# Fitting a minibinder to a flavin reductase-like protein

A lone tryptophan sits in a loop at the binding site of our target, a flavin reductase-like domain-containing protein from Flammeovirga. It shares that site with arginines, lysines, histidines and a cluster of small residues.

The target sequence: MDSLHVKKSVGKRPFLFPMPVGIIGSYDSAGTPNIMAASWIGIVNSKPTSIGVSLRPATKTYDNVMRNQAFTVNIANEKLIEYVDWVGHYSGRDINKFDVLPLTPVKSKLVNAPYVHEFPVVLECRVVRTTNLGKHTHFVGEIMDVKVDTAILKADEIFVDINKLRPVMTGHGSGYFGIGDNLGRGGKVYQRLGITPEVESK

Our starting point was this 84-residue minibinder: MFDFDFSPFERRRPGGASNLEELEEMVDDAVDVYREFQHEAFKLGYKDALDIQNEFLRQLDELGYDAESEEFREVFWFYFYNSQ

Predicted complex (target, then binder):
């Protein structure tokens, strides 16, 4: 172990590392599909299976999600970072991003929101809770279905092979980062420590 | 490039941030103003998002907010890109 334990206070910052990389799909009032880049997302409940997304009220996606109570989360891989980066620079208020980008909106059969064909993992969500937090509103969506490209599934055809998915992460700042090596099996790696607790009967 | 009404932002005292908390508050407010700036720029025919963003920061900097500093740009990008 090197000397990584000297701390400096950096204040109240929304620092969580890593942050996911993806885009949110939604329809406007005319049924026109829109996408927005989003990193402030996370699984928040197992039953009903739910994901949270934080959106600023000034965004087109906020209006679309408030109106339709539905959205999709489309998970990026390494091949899609230029598209996600582009989507994050432009507003759906000004342009239909699907008219410019070679991305294909797909109408969901389960929720009133489009998903994006070219993204390897898509979550179709129905809003079940909305909480105004201040600068952001937190939407909790029940995940009605997850669709996964068959090419990235494990042999059981249920679980995603992370090395085939090649997900992307971001952090505070402007970088996109891929995944590194598999560091060992969860639930087993602790055995490398060689530490077994002793239980005292006092 | 074009005249823009910064009065919603200009209620802040001119000058750069004196600490990190002030910088983040200033940037968070600037992100909301930038959404309207970008929208107006598109209506006027400007098309490159990064060019529009750079002009926004330049105009804020000209008003005395130190908005072209590396620190301001990095915090701005974090608040604008990752949560829009």
């Amino acid at each position: 172990m090197d000397s990584l334990h000297v701390k400096k206070s950096v204040g109240k910052r929304p620092f969580l590392f890593p942050m996911p990389v993806g885009i949110i799909g939604s329809y406007d009032s005319a049924g026109t599909p829109n996408i927005m880049a989003a990193s402030w997302i996370g699984i928040v409940n197992s039953k009903p299976t739910s994901i949270g997304v934080s959106l600023r009220p000034a965004t087109k996606t906020y209006d679309n999600v408030m109106r339709n109570q539905a959205f999709t989360v489309n998970i990026a891989n390494e091949k899609l970072i230029e598209y996600v980066d582009w989507v994050g620079h432009y507003s759906g208020r000004d342009i239909n991003k699907f008219d410019v980008l070679p991305l294909t909106p797909v109408k969901s059969k389960l929720v009133n929101a489009p998903y994006v064909h070219e993204f390897p993992v898509v979550l179709e969500c129905r809003v079940v809770r909305t909480t105004n937090l201040g600068k952001h509103t937190h939407f909790v969506g029940e995940i009605m279905d997850v669709k996964v490209d068959t090419a990235i599934l494990k042999a059981d055809e249920i679980f995603v092979d992370i090395n085939k998915l090649r997900p992307v992460m971001t952090g505070h700042g402007s970088g996109y980062f891929g995944i590194g090596d598999n560091l060992g099996r969860g639930g087993k790696v602790y055995q490398r420590l060689g530490i077994t607790p002793e239980v005292e009967s006092k | 490039m074009f005249d823009f009404d910064f009065s919603p932002f200009e209620r802040r005292r001119p000058g750069g941030a004196s600490n990190l908390e002030e910088l983040e508050e200033m940037v968070d407010d600037a992100v909301d103003v930038y959404r309207e700036f970008q929208h107006e720029a598109f209506k006027l025919g400007y098309k490159d998002a990064l060019d529009i963003q750079n002009e926004f920061l330049r105009q804020l900097d000209e008003l005395g907010y130190d908005a072209e500093s590396e620190e301001f740009r990095e915090v701005f990008w974090f608040y604008f890109y990752n949560s829009q």

The structures and binding effects here were all predicted by a model, so experiments might tell a different story. Each mutant was built on and compared with the best design up to that point, which we will call the reference.

## 1. Arg35 to Leu

Set against the reference, the Arg35 to Leu mutant was about equal in predicted binding. On the binder's second helix, arginine had sat near the like charge of target Arg56, whereas leucine rested against target Ala58. Removing that possible repulsion brought no clear benefit, so arginine stayed.

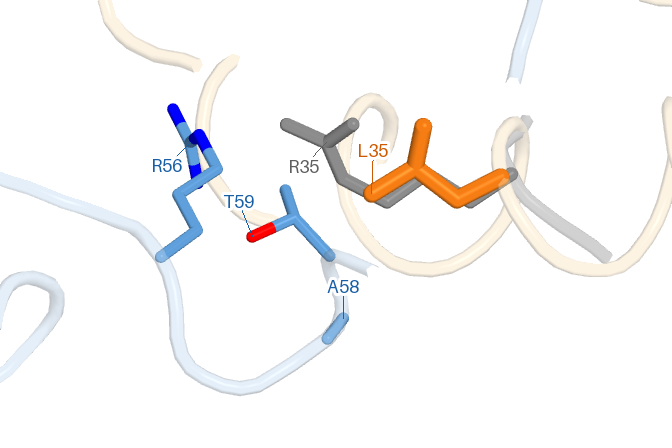
Arg35 to Leu, with the old side chain gray, the new one orange, and target Arg56, Ala58 and Thr59 blue. Here and below, any dashes link polar atoms that lie close in one sampled model; a bond that most other predictions lack is treated as absent in the text.

## 2. Asp28 to His and Ala49 to Ile

Asp28 to His with Ala49 to Ile amounted to a predicted setback. Aspartate had formed a salt bridge with target Arg56, and alanine, on the third helix, had nestled against target His89 and Tyr90. The mutant could not be placed reliably, so lost charge and crowding were only possible explanations.

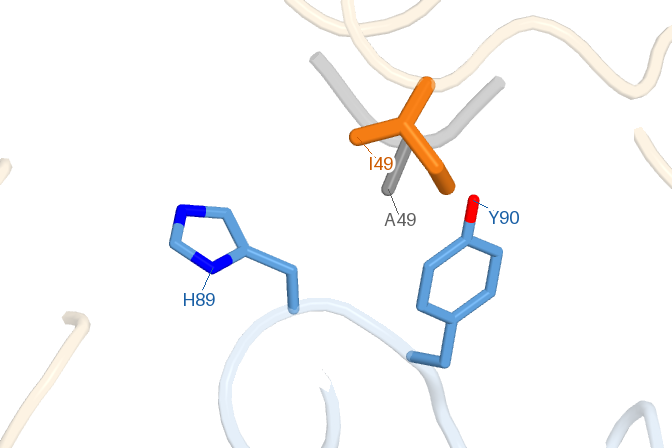
Ala49 to Ile beside target His89 and Tyr90.

## 3. Trp77 to Tyr

The Trp77 to Tyr mutant was expected to bind about as strongly as the reference. Tryptophan, on the fourth helix, had leaned on target His89 and Ser174, while tyrosine only grazed target Gly173, Ser174 and Tyr176. The larger ring's contacts seemed dispensable, though the reference kept it.

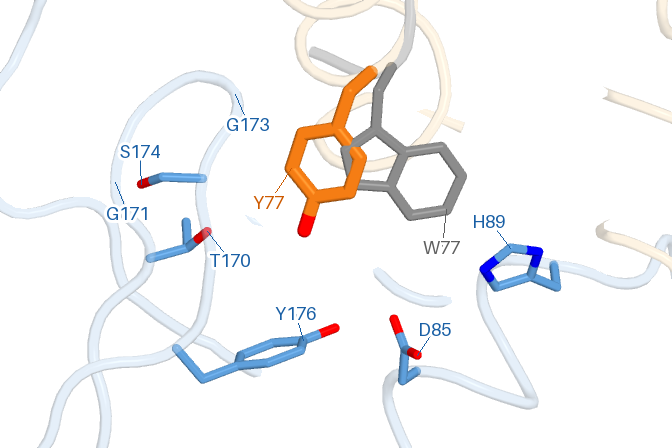
Trp77 to Tyr near target His89, Gly173, Ser174 and Tyr176.

## 4. Glu24 to Arg and His39 to Phe

With Glu24 to Arg and His39 to Phe, computed affinity sank below the reference. On the second helix, glutamate had paired with target Arg13, and histidine had hydrogen-bonded to target Asp94. No trustworthy complex emerged, but chemistry made both replacements suspects: arginine reverses the charge, and a phenyl ring cannot supply that hydrogen bond.

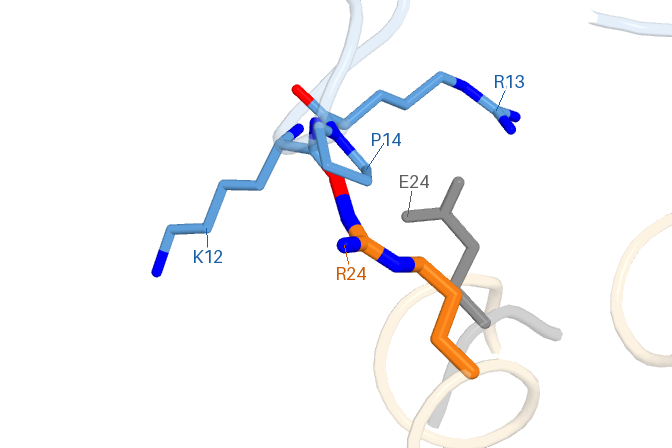
Glu24 to Arg beside target Lys12, Arg13 and Pro14.

## 5. Lys47 to Gly

Lys47 to Gly seemed inconsequential for modelled binding and was not carried forward. This binder loop residue hydrogen-bonded to target Tyr90 through its backbone. Glycine preserved the bond, which probably explains why the side chain could be spared.

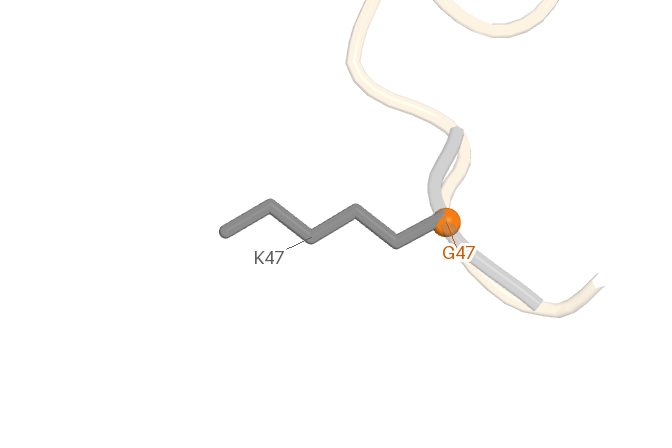
Lys47 to Gly, with no target residue near enough to draw.

## 6. Phe42 to Tyr and Tyr79 to Glu

With Phe42 to Tyr and Tyr79 to Glu applied, predicted binding was reduced. Binder Phe42 had lain against target Asp94, and binder Tyr79 against target Pro14. Trading an aromatic ring for a charge beside proline may have been costly, but the mutant's placement was uncertain, and neither replacement was tested alone.

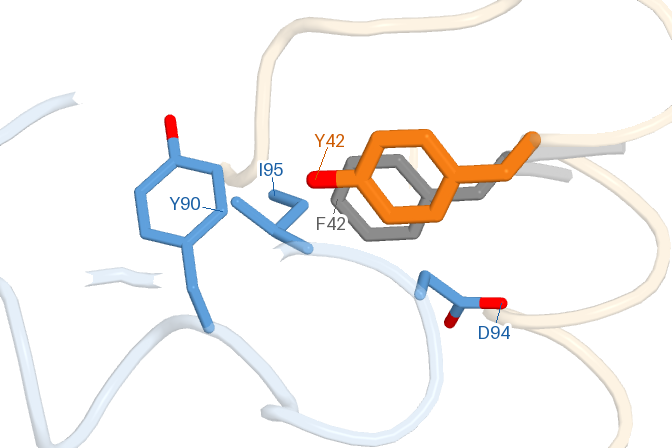
Phe42 to Tyr near target Tyr90, Asp94 and Ile95.

## 7. Glu24 to Lys and His39 to Tyr

Compared with the reference, Glu24 to Lys with His39 to Tyr was far inferior in computed binding. There was no dependable structure to inspect. Lysine presumably turned attraction to target Arg13 into repulsion, while the longer tyrosine may have fitted poorly where histidine had met target Arg93 and Asp94.

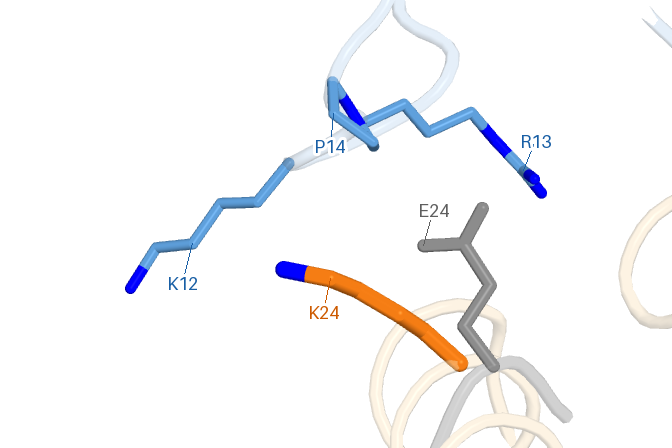
Glu24 to Lys beside target Lys12, Arg13 and Pro14.

## 8. Gln38 to Arg and Ser83 to Phe

The prediction for Gln38 to Arg with Ser83 to Phe was a neutral change. Arginine kept glutamine's hydrogen bond to the backbone of target His89. In the binder's tail, serine had touched target Trp40 and bonded to His136, whereas phenylalanine settled among target Ala37, Ala38, Ser39, Gly88 and Tyr176. Binder Phe78 meanwhile lost contact with target Trp40, so gains and losses may have cancelled. The reference stood.

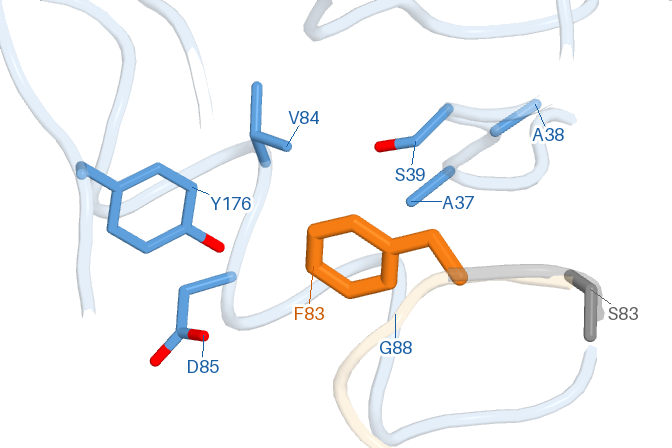
Ser83 to Phe among target Ala37, Ala38, Ser39, Gly88 and Tyr176.

## 9. Ala49 to Glu and Gln84 to Phe

The mutant carrying Ala49 to Glu and Gln84 to Phe was expected to bind far less strongly. Alanine had fitted against target His89 and Tyr90, while the terminal glutamine had only brushed the target. A larger, charged residue in alanine's place was a plausible problem, but without a reliable complex the blame could not be divided.

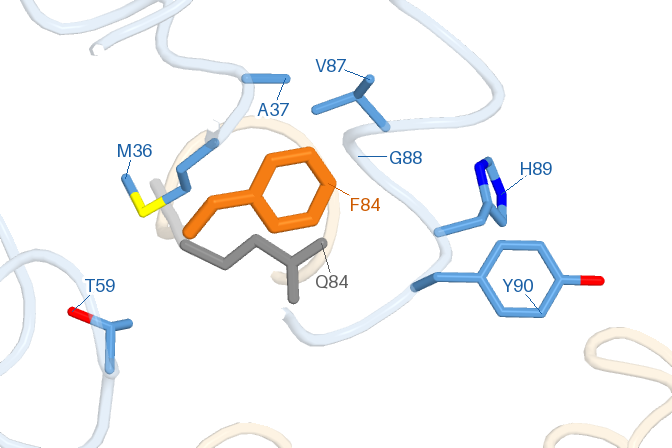
Gln84 to Phe near target Met36, Ala37, Gly88 and Tyr90.

## 10. Leu20 to Ala

With Leu20 to Ala, predicted affinity rose above the reference. Both side chains touched target Arg13 from the second helix, but now binder Glu21 reached target Lys12, and binder Glu24 hydrogen-bonded to target His172. The smaller residue perhaps let its neighbors settle closer. This mutant became the reference.

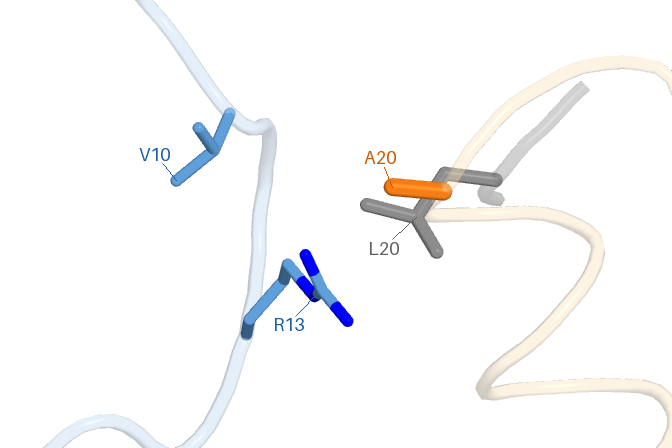
Leu20 to Ala beside target Val10 and Arg13.

## 11. Glu24 to Tyr and Glu74 to Asp

Placed in the new reference, Glu24 to Tyr with Glu74 to Asp appeared unfavorable to modelled binding. Tyrosine still touched target Arg13, but gave up the salt bridge to it and the hydrogen bond to target His172. Aspartate, on the fourth helix, rested on target Gly173, which glutamate had only skimmed. The lost polar bonds seemed the likelier cause.

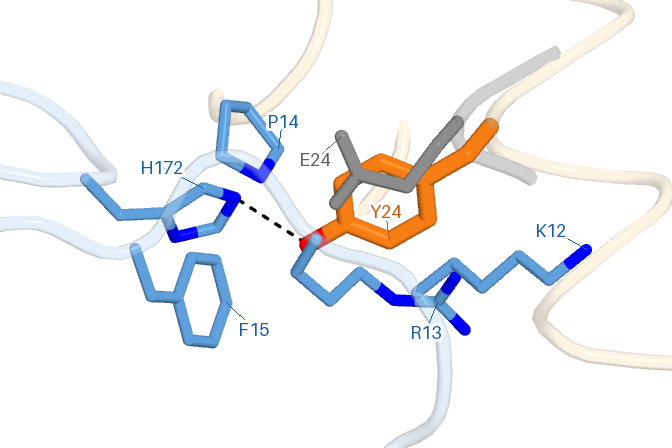
Glu24 to Tyr near target Arg13, Pro14 and His172.

## 12. Val75 to Glu and Asn82 to Ile

After Val75 to Glu and Asn82 to Ile, both on the fourth helix, computed binding weakened. Valine had touched target His172, whereas glutamate paired with target Arg13. Isoleucine bonded to target Ser39 through its backbone but lacked asparagine's packing against target Ala38 and Trp40. Binder Glu24 also lost its hold on target His172, and the new salt bridge apparently could not compensate.

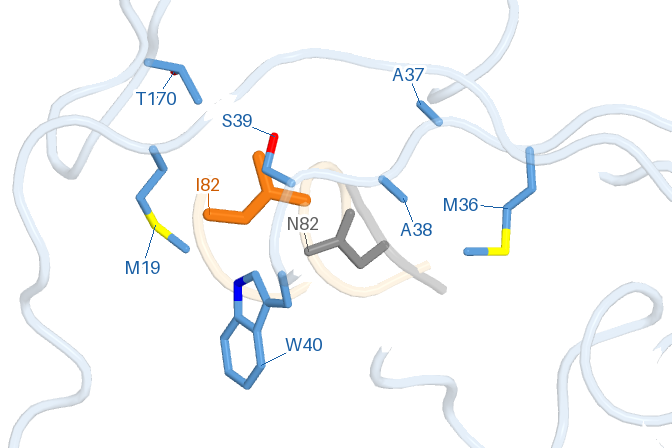
Asn82 to Ile beside target Ala38, Ser39 and Trp40.

## 13. Val31 to Leu and Gln84 to Arg

Against the reference, Val31 to Leu with Gln84 to Arg was far poorer in predicted binding. Leucine, like valine, hardly reached target Arg56. Glutamine had by now been resting on target Tyr90 and Ser91, while arginine made only glancing contacts. Binder Ala20 also parted from target Arg13, and binder Glu24 from target His172, suggesting a wider shift.

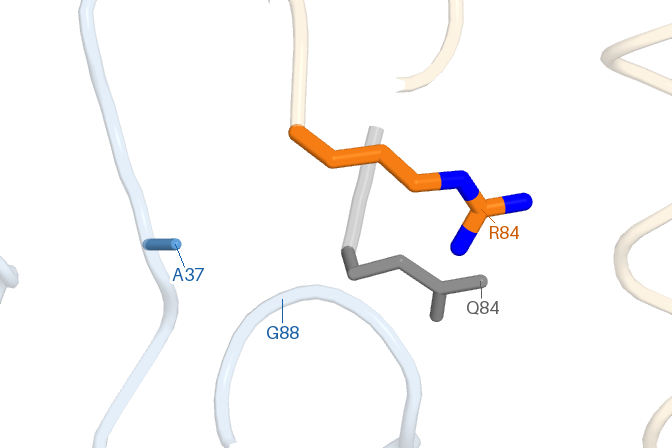
Gln84 to Arg near target Ala37 and Gly88, with the old binder laid onto the new pose.

## 14. His39 to Met

His39 to Met was, in short, a predicted setback. Histidine had lain against target Arg93 and hydrogen-bonded to target Asp94, which methionine scarcely touched. The salt bridge from binder Glu36 to target Arg93 also disappeared. A compact polar ring seemed better suited to this charged loop.

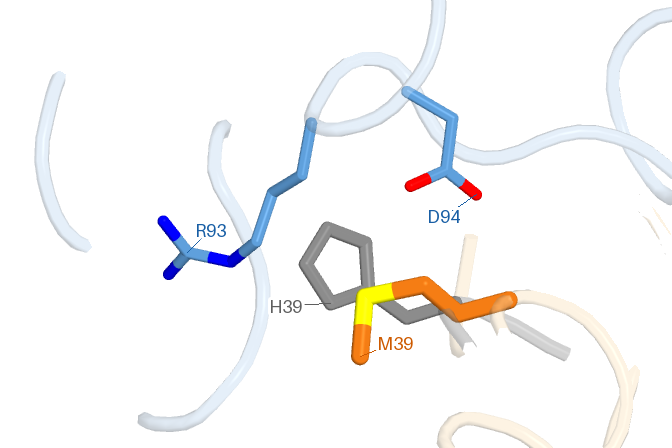
His39 to Met beside target Arg93 and Asp94.

## 15. Phe80 to Leu and Tyr81 to Phe

The mutant with Phe80 to Leu and Tyr81 to Phe was expected to bind far more strongly, and it became the reference. On the fourth helix, Phe80 had pressed on target His89, whereas leucine just grazed target Gly88. Phe81 kept tyrosine's place among target Ala37, Ala38, Ser39, Val84 and Tyr176. Binder Arg35 and Asn82 gained hydrogen bonds to the backbones of target Ala58 and Trp40, respectively. Removing a hydroxyl from a largely nonpolar pocket may have helped, as may the smaller neighbor, but the credit belonged to the pair.

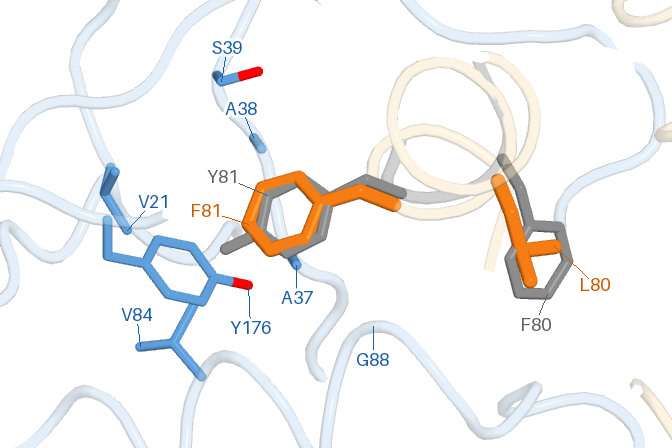
Tyr81 to Phe and Phe80 to Leu near target Ala37, Val84, Gly88 and Tyr176.

## 16. Glu24 to Lys

With Glu24 to Lys alone, computed affinity fell far below the reference. Glutamate's salt bridge to target Arg13 and hydrogen bond to target His172 vanished, and lysine made only faint contact with the arginine. This isolated replacement supported the inference that the position called for a negative charge.

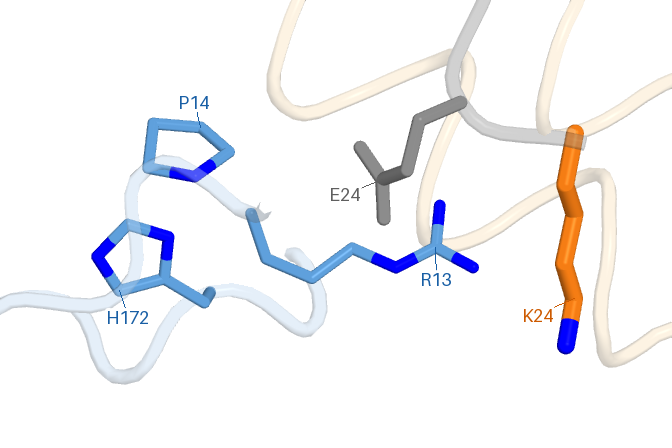
Glu24 to Lys near target Arg13, Pro14 and His172.

## What this target wants from a binder

The best design carried Leu20 to Ala, Phe80 to Leu and Tyr81 to Phe, and was predicted to bind far better than the start.

Its sequence: MFDFDFSPFERRRPGGASNAEELEEMVDDAVDVYREFQHEAFKLGYKDALDIQNEFLRQLDELGYDAESEEFREVFWFYLFNSQ

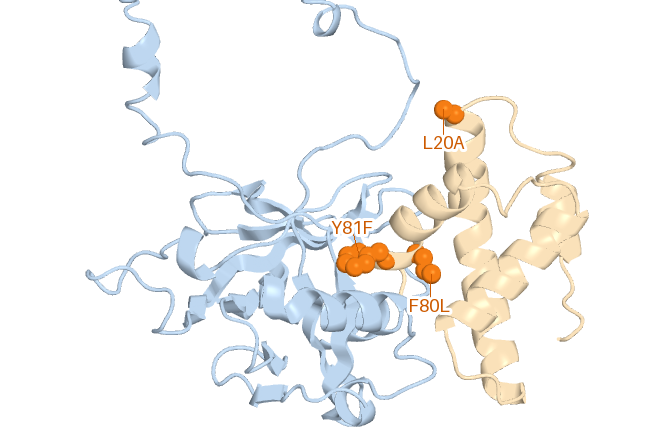
The final complex, with the target pale blue, the binder pale orange, and side chains that differ from the start as orange spheres.

Along the binder's second helix, the predictions favored a small residue at 20, glutamate at 24 facing target Arg13 and His172, and histidine at 39 facing target Arg93 and Asp94. Binder Asp28, Asp29, Asp32 and Glu36 supplied salt bridges to the target's basic residues, though none was tested alone.

On the fourth helix, they favored leucine at 80 together with phenylalanine at 81, whose ring lay beside target Val84 and Tyr176. Binder Phe78, Tyr79 and Asn82 gathered around target Trp40, the tryptophan we began with. Binder positions 35, 47 and 77 tolerated the replacements tried, as did 38 and 83 jointly.

The predictions argued most clearly against a positive charge at 24 and against giving up histidine at 39. Larger residues at 49 and phenylalanine or arginine at 84 also looked worth avoiding, although that evidence came only from paired replacements.